Biochemist: The target is a HAD family hydrolase from Bacillota, with this sequence: MRKKVVIFDWGDTVMRDFSEFSGPMVDWPRVEIIDGIEESLALISSQFITCLASNAGNSNAELMGLALERVGIRGYFTHLFTSKELGYNKPDSNFFKEIISRIGVNPSECIMIGNDYERDIVSSKMAGMETILYTEKRIEEPKQLADFVIRSMNDLIHLLNTWGD

The starting nanobody is: QVQLAESGGGLVQAGGSLRLSCAASGRAVRWVRMGWFRQAPGKERDFVAGINIKGGRTYYADSVKGRFTITRDNYKNTLYLQMDSLKPEDTAVYYCKGVAVDSETREVLEVWGQGTLVTVSS

Co-folded model of the target and the binder:
Amino acid sequence: MRKKVVIFDWGDTVMRDFSEFSGPMVDWPRVEIIDGIEESLALISSQFITCLASNAGNSNAELMGLALERVGIRGYFTHLFTSKELGYNKPDSNFFKEIISRIGVNPSECIMIGNDYERDIVSSKMAGMETILYTEKRIEEPKQLADFVIRSMNDLIHLLNTWGD
Amino acid sequence: QVQLAESGGGLVQAGGSLRLSCAASGRAVRWVRMGWFRQAPGKERDFVAGINIKGGRTYYADSVKGRFTITRDNYKNTLYLQMDSLKPEDTAVYYCKGVAVDSETREVLEVWGQGTLVTVSS
């Protein structure tokens, strides 16, 4: 099945999740993107429908969008979802099923990219998606439900660039 | 470890043909895509041709389309580039590249060969 949608987790996948700050990320004293994410999004958004999907902590989709505007990457995303809009939290399988329903695609047409094995990878795989685990640390033990593991967003470009199709 | 080794480069007259080979060695991995790049003196490395392992779909730079053919022998785990109607501007070091997945960790690996020189004389 050809892939149509790439779904990203937000914290520590697209934007750095600083544990020392509280409240909505848009209001933090400092926001940062993950190294290489903007270049990856530029390529991926030209080839795929791009979605950002996060458990709601202190943000809803509107506040998440404003945080993305602070770092200049809002325009790379077609869809923004949080648990507040979806009514479910990761790792509840209904989180990804609701996204699939709203976009109007099959789970086999989706790729999920995230840094949390249980919340992002296991749950999206159980929903029938292809999975990419992003981790800056070397993996010491196998992550069986991660179809791919990348340690740099440059590896994402290498993996998903289909040479034009 | 995983290695790619190119062979088949050399000196050829304009209008001639060469066939490059790229052999994989070392530990077994699952290849996702493989391709050829080239670097002329003083220039950046440019895409030439690529193949997606699943499905076998091929891709070509406009400058070589119709003249070059990429193929892969799954049995020998060898990538080929047939270069026909060679021109002096095809002179470059040709590199084999692969994107592979470690069978144990699922980590994505980018692997480059050492290169083979192709010289096309007028």
């Amino acid at each position: 099945m050809r892939k149509k949608v790439v779904i990203f987790d937000w914290g520590d996948t697209v934007m750095r999740d600083f544990s020392e700050f509280s409240g909505p990320m848009v209001d933090w004293p400092r926001v940062e993107i993950i190294d290489g994410i903007e270049e990856s999004l530029a390529l991926i958004s030209s080839q795929f429908i791009t979605c950002l999907a996060s458990n709601a902590g202190n943000s809803n989709a509107e506040l998440m969008g404003l945080a993305l505007e602070r770092v200049g990457i809002r325009g790379y995303f077609t869809h923004l979802f949080t648990s507040k809009e979806l009514g479910y939290n990761k790792p509840d399988s209904n989180f990804f099923k609701e996204i699939i329903s709203r976009i109007g695609v099959n789970p086999s047409e989706c790729i999920m990219i995230g840094n949390d094995y249980e919340r992002d990878i296991v749950s999206s795989k159980m929903a029938g998606m292809e999975t990419i685990l992003y981790t800056e640390k070397r993996i010491e033990e196998p992550k069986q439900l991660a179809d791919f593991v990348i340690r740099s967003m440059n590896d994402l470009i290498h993996l998903l660039n289909t040479w034009g199709d | 470890q995983v290695q790619l080794a190119e062979s088949g480069g050399g000196l050829v007259q304009a209008g001639g043909s060469l066939r490059l080979s790229c052999a994989a060695s070392g530990r077994a991995v699952r290849w996702v895509r493989m391709g050829w790049f080239r670097q002329a003196p003083g220039k950046e490395r440019d895409f030439v041709a690529g193949i997606n392992i699943k499905g076998g779909r091929t891709y070509y730079a406009d400058s070589v389309k119709g003249r070059f053919t990429i193929t892969r022998d799954n049995y020998k785990n060898t990538l080929y580039l047939q270069m026909d109607s060679l021109k002096p501007e095809d002179t470059a070091v040709y590199y084999c590249k692969g994107v592979a997945v470690d069978s144990e960790t699922r980590e994505v690996l980018e692997v480059w060969g050492q290169g083979t020189l192709v010289t096309v004389s007028s």

Structural biologist: All the structures and binding outcomes here are computed, and none is measured.

Biochemist: Numbering sequentially along each chain, what does K to R at position 97 of the nanobody do?

Structural biologist: The mutant is more likely to bind, by the model, and becomes the parent sequence. In CDR3, K97 only grazes the target's H158, whereas R97 hydrogen-bonds to it, probably helped by its longer reach. The binder's R33 also shifts, trading contacts with the target's H158, L159 and W163 for N161 and T162.

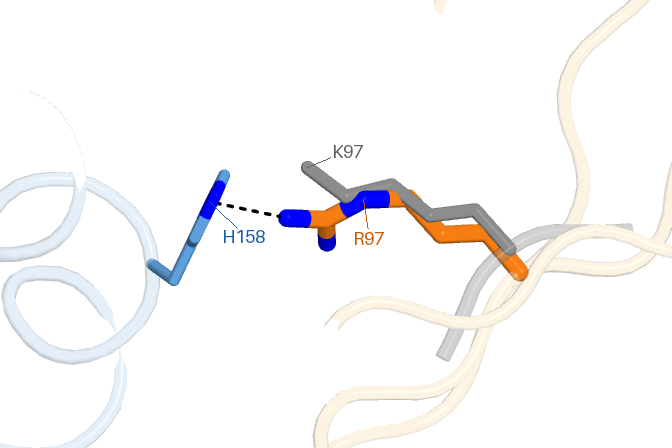
K to R at position 97 beside the target's H158, with the old side chain gray, the new one orange and target residues blue. Here and below, any dashes link polar atoms that lie close in one sampled model; some don't hold up in repeat predictions, and the text doesn't count them.

Biochemist: What about V to I at position 99?

Structural biologist: The model makes binding less likely, so V99 stays. Both side chains rest against the target's H158 from CDR3. The extra carbon finds no new partner, and the contacts don't explain the decline.

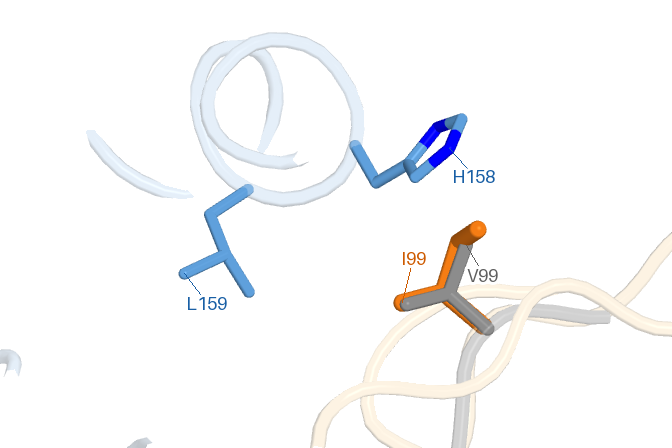
V to I at position 99, with the target's H158 and L159.

Biochemist: And R to E at position 33, in CDR1?

Structural biologist: Predicted binding becomes more likely, and E33 joins the parent sequence. R33 lies against the target's N161 and T162, while E33 both touches N161 and hydrogen-bonds to it. A carboxylate is a good acceptor for an asparagine amide, which may be the benefit. The binder's V32 picks up T162, though CDR2 loses contacts with T162 and D165.

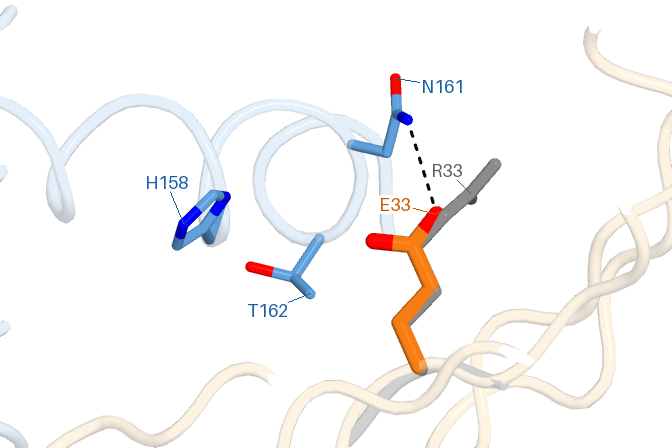
R to E at position 33, with the target's H158, N161 and T162.

Biochemist: Suppose we go on from E to N at position 33?

Structural biologist: That mutant is less likely to bind in the prediction, so we keep E33. N33 hydrogen-bonds to the backbone of the target's H158 and lets go of N161. The shorter, neutral side chain seems a poor substitute for glutamate's hold on that residue.

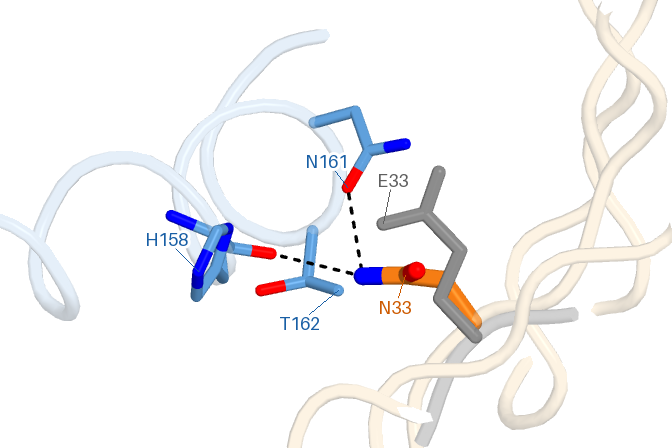
E to N at position 33, with the target's H158, N161 and T162.

Biochemist: How does V to I at position 99 fare together with E to W at position 104?

Structural biologist: The modelled chance of binding is about the same, and neither replacement is kept. I99 still leans on the target's H158. Further along CDR3, E104 only brushes the target's P142, while W104 settles against it. That ring contact might offset a cost from isoleucine, but isoleucine alone was tried in a different parent sequence.

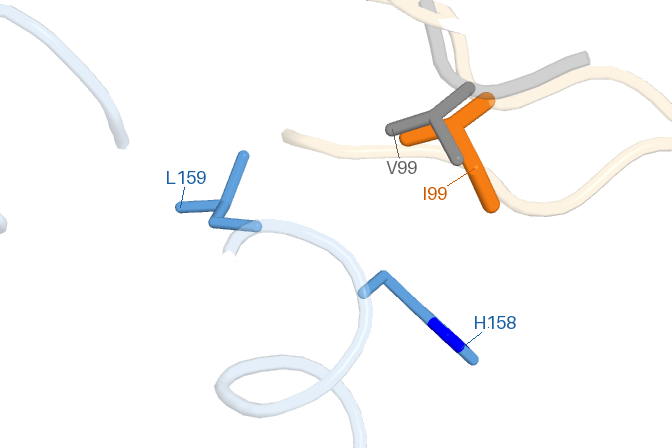
V to I at position 99, with the target's H158 and L159.

Biochemist: What if we reverse the charge, with E to K at position 104?

Structural biologist: By the model, it is about as likely to bind as the parent sequence, which stays. Lysine skims the target's P142 just as glutamate does, so charge appears to matter little here. The binder's R57 gains bonds to the target's N161 backbone and D165, with no evident net benefit.

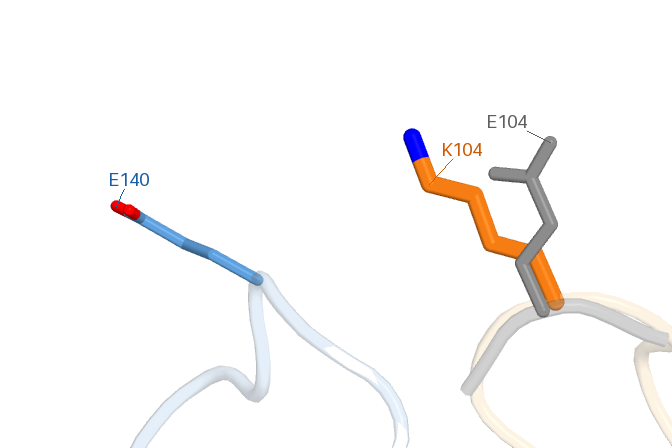
E to K at position 104, with the target's E140.

Biochemist: Take Y to S at position 59 with V to T at position 108.

Structural biologist: This pair is far less likely to bind, by the model, and is dropped. No reliable placement of the nanobody emerges, so there are no new contacts to read. In the parent sequence, Y59 of CDR2 touches the target's N161. V108 of CDR3 nestles among the target's F148, I150 and L159 and pairs its backbone with V149. A hydroxyl could be unwelcome in that hydrophobic patch, but losing the tyrosine ring could also be responsible.

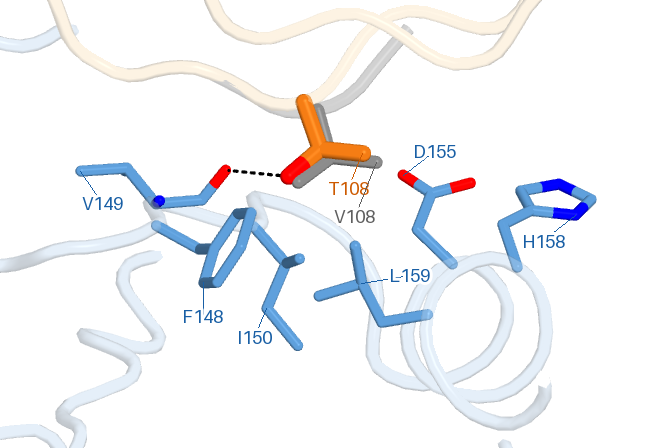
V to T at position 108, with the target's F148, V149, I150, D155, H158 and L159.

Biochemist: What happens with R to W at position 106?

Structural biologist: The predicted likelihood of binding falls sharply, so R106 remains. From CDR3, arginine hydrogen-bonds to the backbone of Q144 and A146 in a target loop. Tryptophan keeps the main-chain pairing with the target's V149 and reaches P142, but loses those loop bonds. I infer that the loop's carbonyls prefer arginine's long, flexible hydrogen-bond donor to a bulky ring.

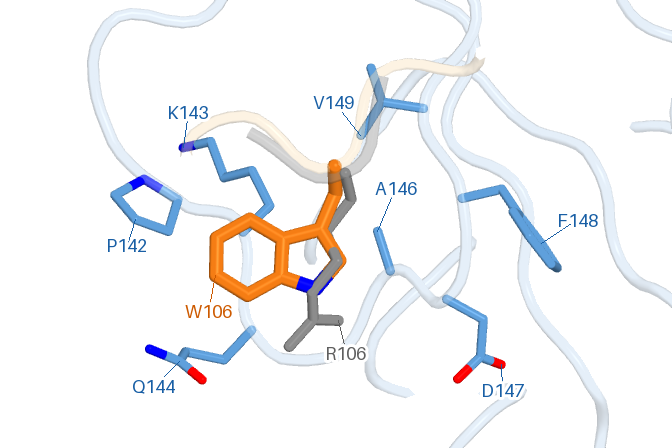
R to W at position 106, with the target's P142, Q144, A146 and V149 among the residues drawn.

Biochemist: And R to N at position 97?

Structural biologist: Binding is less likely, according to the model, and R97 is retained. Its hydrogen bond to the target's H158 disappears, and N97 makes no consistent contact with the target. Asparagine can form such bonds, but is probably too short here.

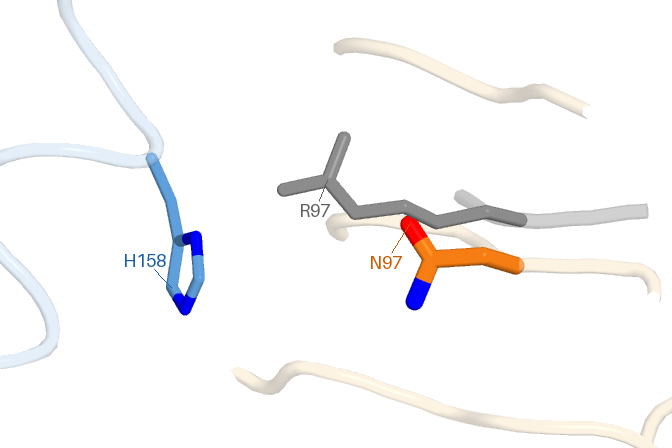
R to N at position 97, with the target's H158.

Biochemist: How about N to S at position 52 with E to W at position 104?

Structural biologist: The model rates this mutant more likely to bind, and both replacements enter the parent sequence. In CDR2, N52 bonds to the backbone of the target's N161, whereas S52 bonds to D165. The binder's R57 takes over that backbone bond and forms a salt bridge with D165. W104 again lies against the target's P142. Either site may contribute, since neither replacement is tested alone.

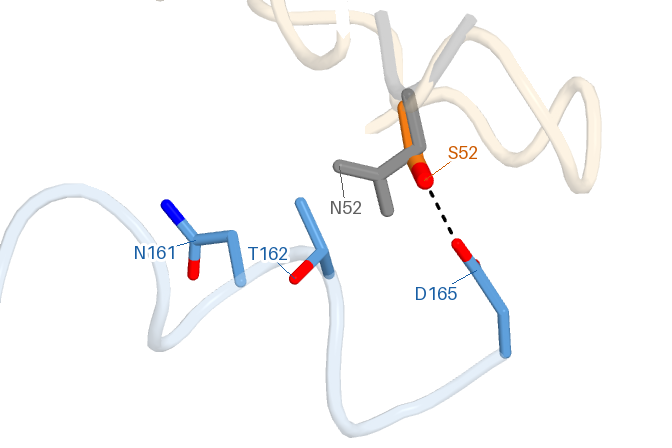
N to S at position 52, with the target's N161, T162 and D165.

Biochemist: What comes of G to L at position 55 with V to I at position 101?

Structural biologist: Together they leave the nanobody much less likely to bind, by the model, and neither is adopted. G55 in CDR2 sits at the fringe of the target's D165, and L55 only skims N161, G164 and D165. I101 in CDR3 touches the target's F148, as valine does. Meanwhile, the binder's S52 loses its hydrogen bond to D165, R57 its bond to the N161 backbone, and Y59 its contact with N161.

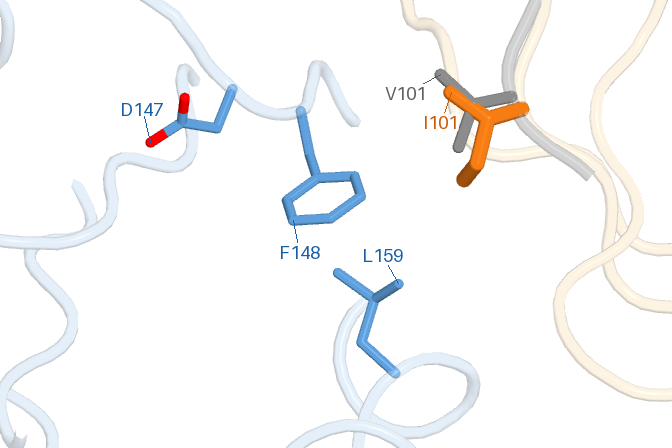
V to I at position 101, with the target's D147, F148 and L159.

Biochemist: And G to L at position 55 on its own?

Structural biologist: It is less likely to bind in the model, though the drop is smaller, and G55 stays. Leucine now presses against the target's T162 and G164. The binder's S52 moves to the N161 backbone and its K54 forms a salt bridge with the target's E130, but the same CDR2 contacts are lost. Glycine probably lets this loop fit closely. The comparison also suggests that I101 adds a cost, at least alongside L55.

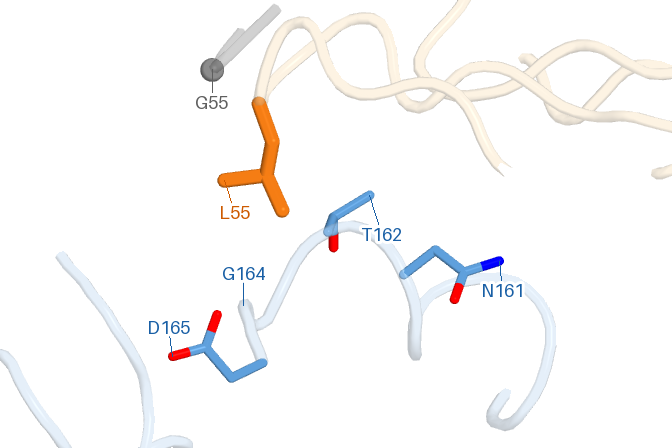
G to L at position 55, with the target's N161, T162, G164 and D165.

Biochemist: What about E to R at position 33 with R to N at position 106?

Structural biologist: The computed chance of binding is far lower, so the parent sequence stands. R33 touches the target's N161 without glutamate's hydrogen bond. N106 keeps bonds to the backbone of the target's A146 and V149 and meets D147, but loses Q144. CDR2 also loses contacts with N161 and D165. Both replacements remove bonds that looked useful earlier, and I can't apportion the effect.

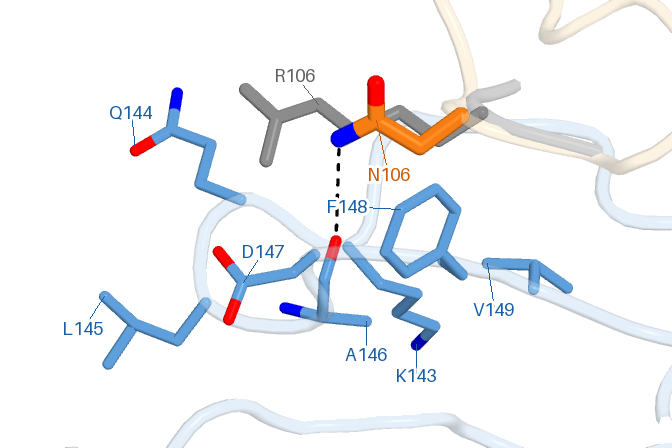
R to N at position 106, with the target's stretch from K143 to V149.

Biochemist: What does V to D at position 32 do?

Structural biologist: It makes binding much less likely in the prediction, and is discarded. V32 in CDR1 rests on the target's T162, while D32 has no stable partner on the target. The binder's E33, S52 and R57 lose contacts around N161 and D165, and its E110 ends up near the target's like-charged D155. Putting a charge in place of this small hydrophobic group may unsettle the whole pose.

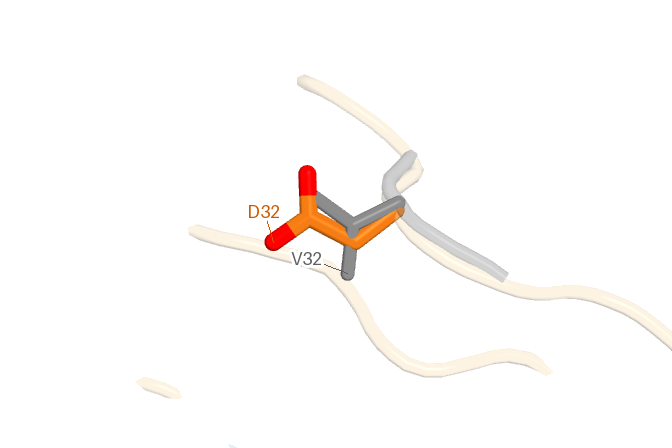
V to D at position 32, with the old binder laid onto the new pose and no target residue near enough to draw.

Biochemist: And V to L at position 108?

Structural biologist: By the model, leucine is less likely to bind, so valine is kept. L108 preserves the contacts with the target's F148, I150 and L159 and the backbone pairing with V149. Elsewhere, the binder's V32 moves from T162 to F148, and E107 from R151 to V149, while E33 sits less closely against N161. The larger side chain may nudge the nanobody out of its fit.

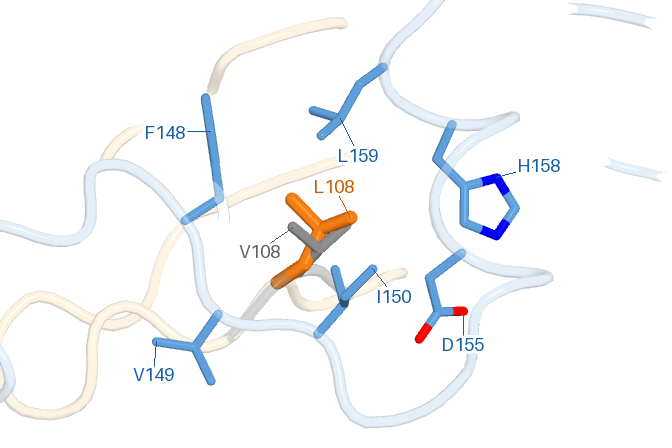
V to L at position 108, with the target's F148, V149, I150, D155, H158 and L159.

Biochemist: How does R to L at position 97 do with E to Y at position 107?

Structural biologist: The model finds that mutant far less likely to bind, and neither replacement carries forward. L97 cannot make arginine's hydrogen bond to the target's H158, although the binder's E110 gains one. In CDR3, E107 lies against the target's R151; Y107 adds contacts with V149 and I139, including a bond to the I139 backbone. However, the binder's R106 loses Q144 and its V32 loses T162. Losing R97 hurt the prediction before, but the tyrosine's share is unknown.

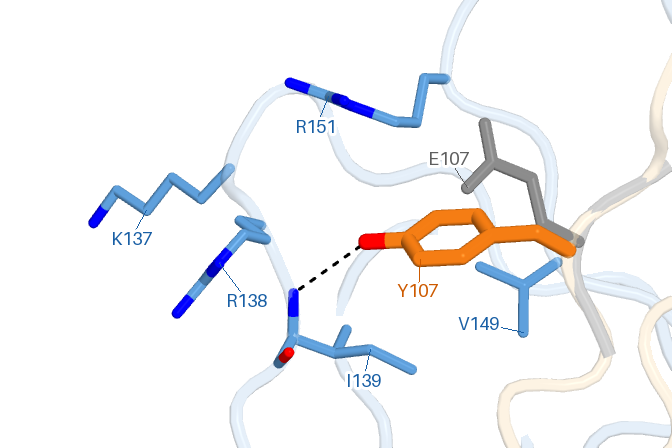
E to Y at position 107, with the target's K137, R138, I139, V149 and R151.

Biochemist: What about S to T at position 52 with Y to Q at position 59?

Structural biologist: This mutant is more likely to bind, by the model, and becomes the parent sequence. T52 keeps serine's hydrogen bond to the target's D165 and fits against both D165 and N161. Q59 hydrogen-bonds to N161, which tyrosine only touches. The binder's G55 backbone now bonds to D165, and R57 adds a bond to N161. This richer polar network plausibly explains the gain, though neither replacement can take sole credit.

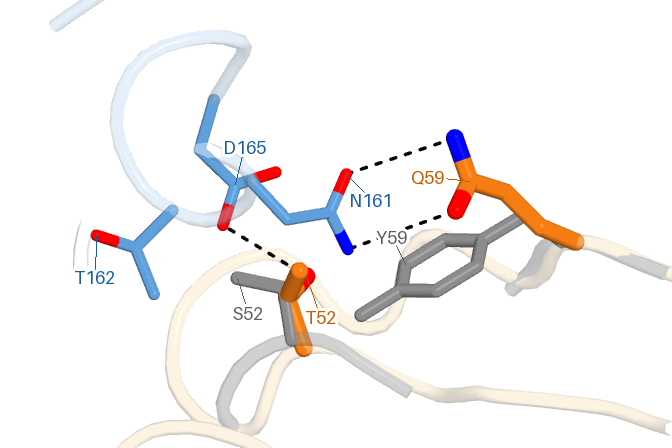
S to T at position 52 and Y to Q at position 59, with the target's N161, T162 and D165.

Biochemist: Which design comes out best overall?

Structural biologist: That one, carrying E33, T52, Q59, R97 and W104. It has a confidently predicted interface and is far more likely to bind than the starting nanobody, by the model. Its sequence is: QVQLAESGGGLVQAGGSLRLSCAASGRAVRWVEMGWFRQAPGKERDFVAGITIKGGRTQYADSVKGRFTITRDNYKNTLYLQMDSLKPEDTAVYYCRGVAVDSWTREVLEVWGQGTLVTVSS

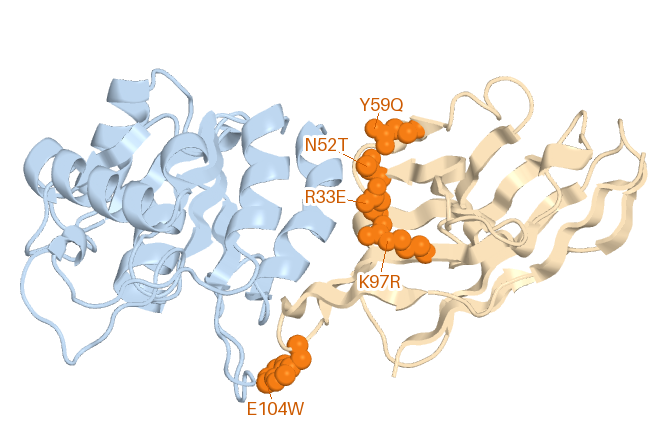
The whole final complex, with the target pale blue, the binder pale orange and side chains that differ from the start as orange spheres.

Biochemist: So what does this target want from a binder?

Structural biologist: The predictions favor a CDR3 that pairs with the target's strand at V149, through the backbones of R106 and V108. They favor arginine at 106 to reach the loop backbone at Q144 and A146, and arginine at 97 to reach H158. Compact valines suit positions 99, 101 and 108, against the target's H158, F148, I150 and L159. Position 104 is more tolerant, with tryptophan beside P142 in the best design.

Around the target's N161 and D165, the model prefers polar partners: the binder's E33, T52 with Q59, and R57, supported by glycine at 55 and valine at 32 against T162. It disfavors enlarging those valines in CDR3, adding bulk at 55 or a negative charge at 32, and giving up either CDR3 arginine.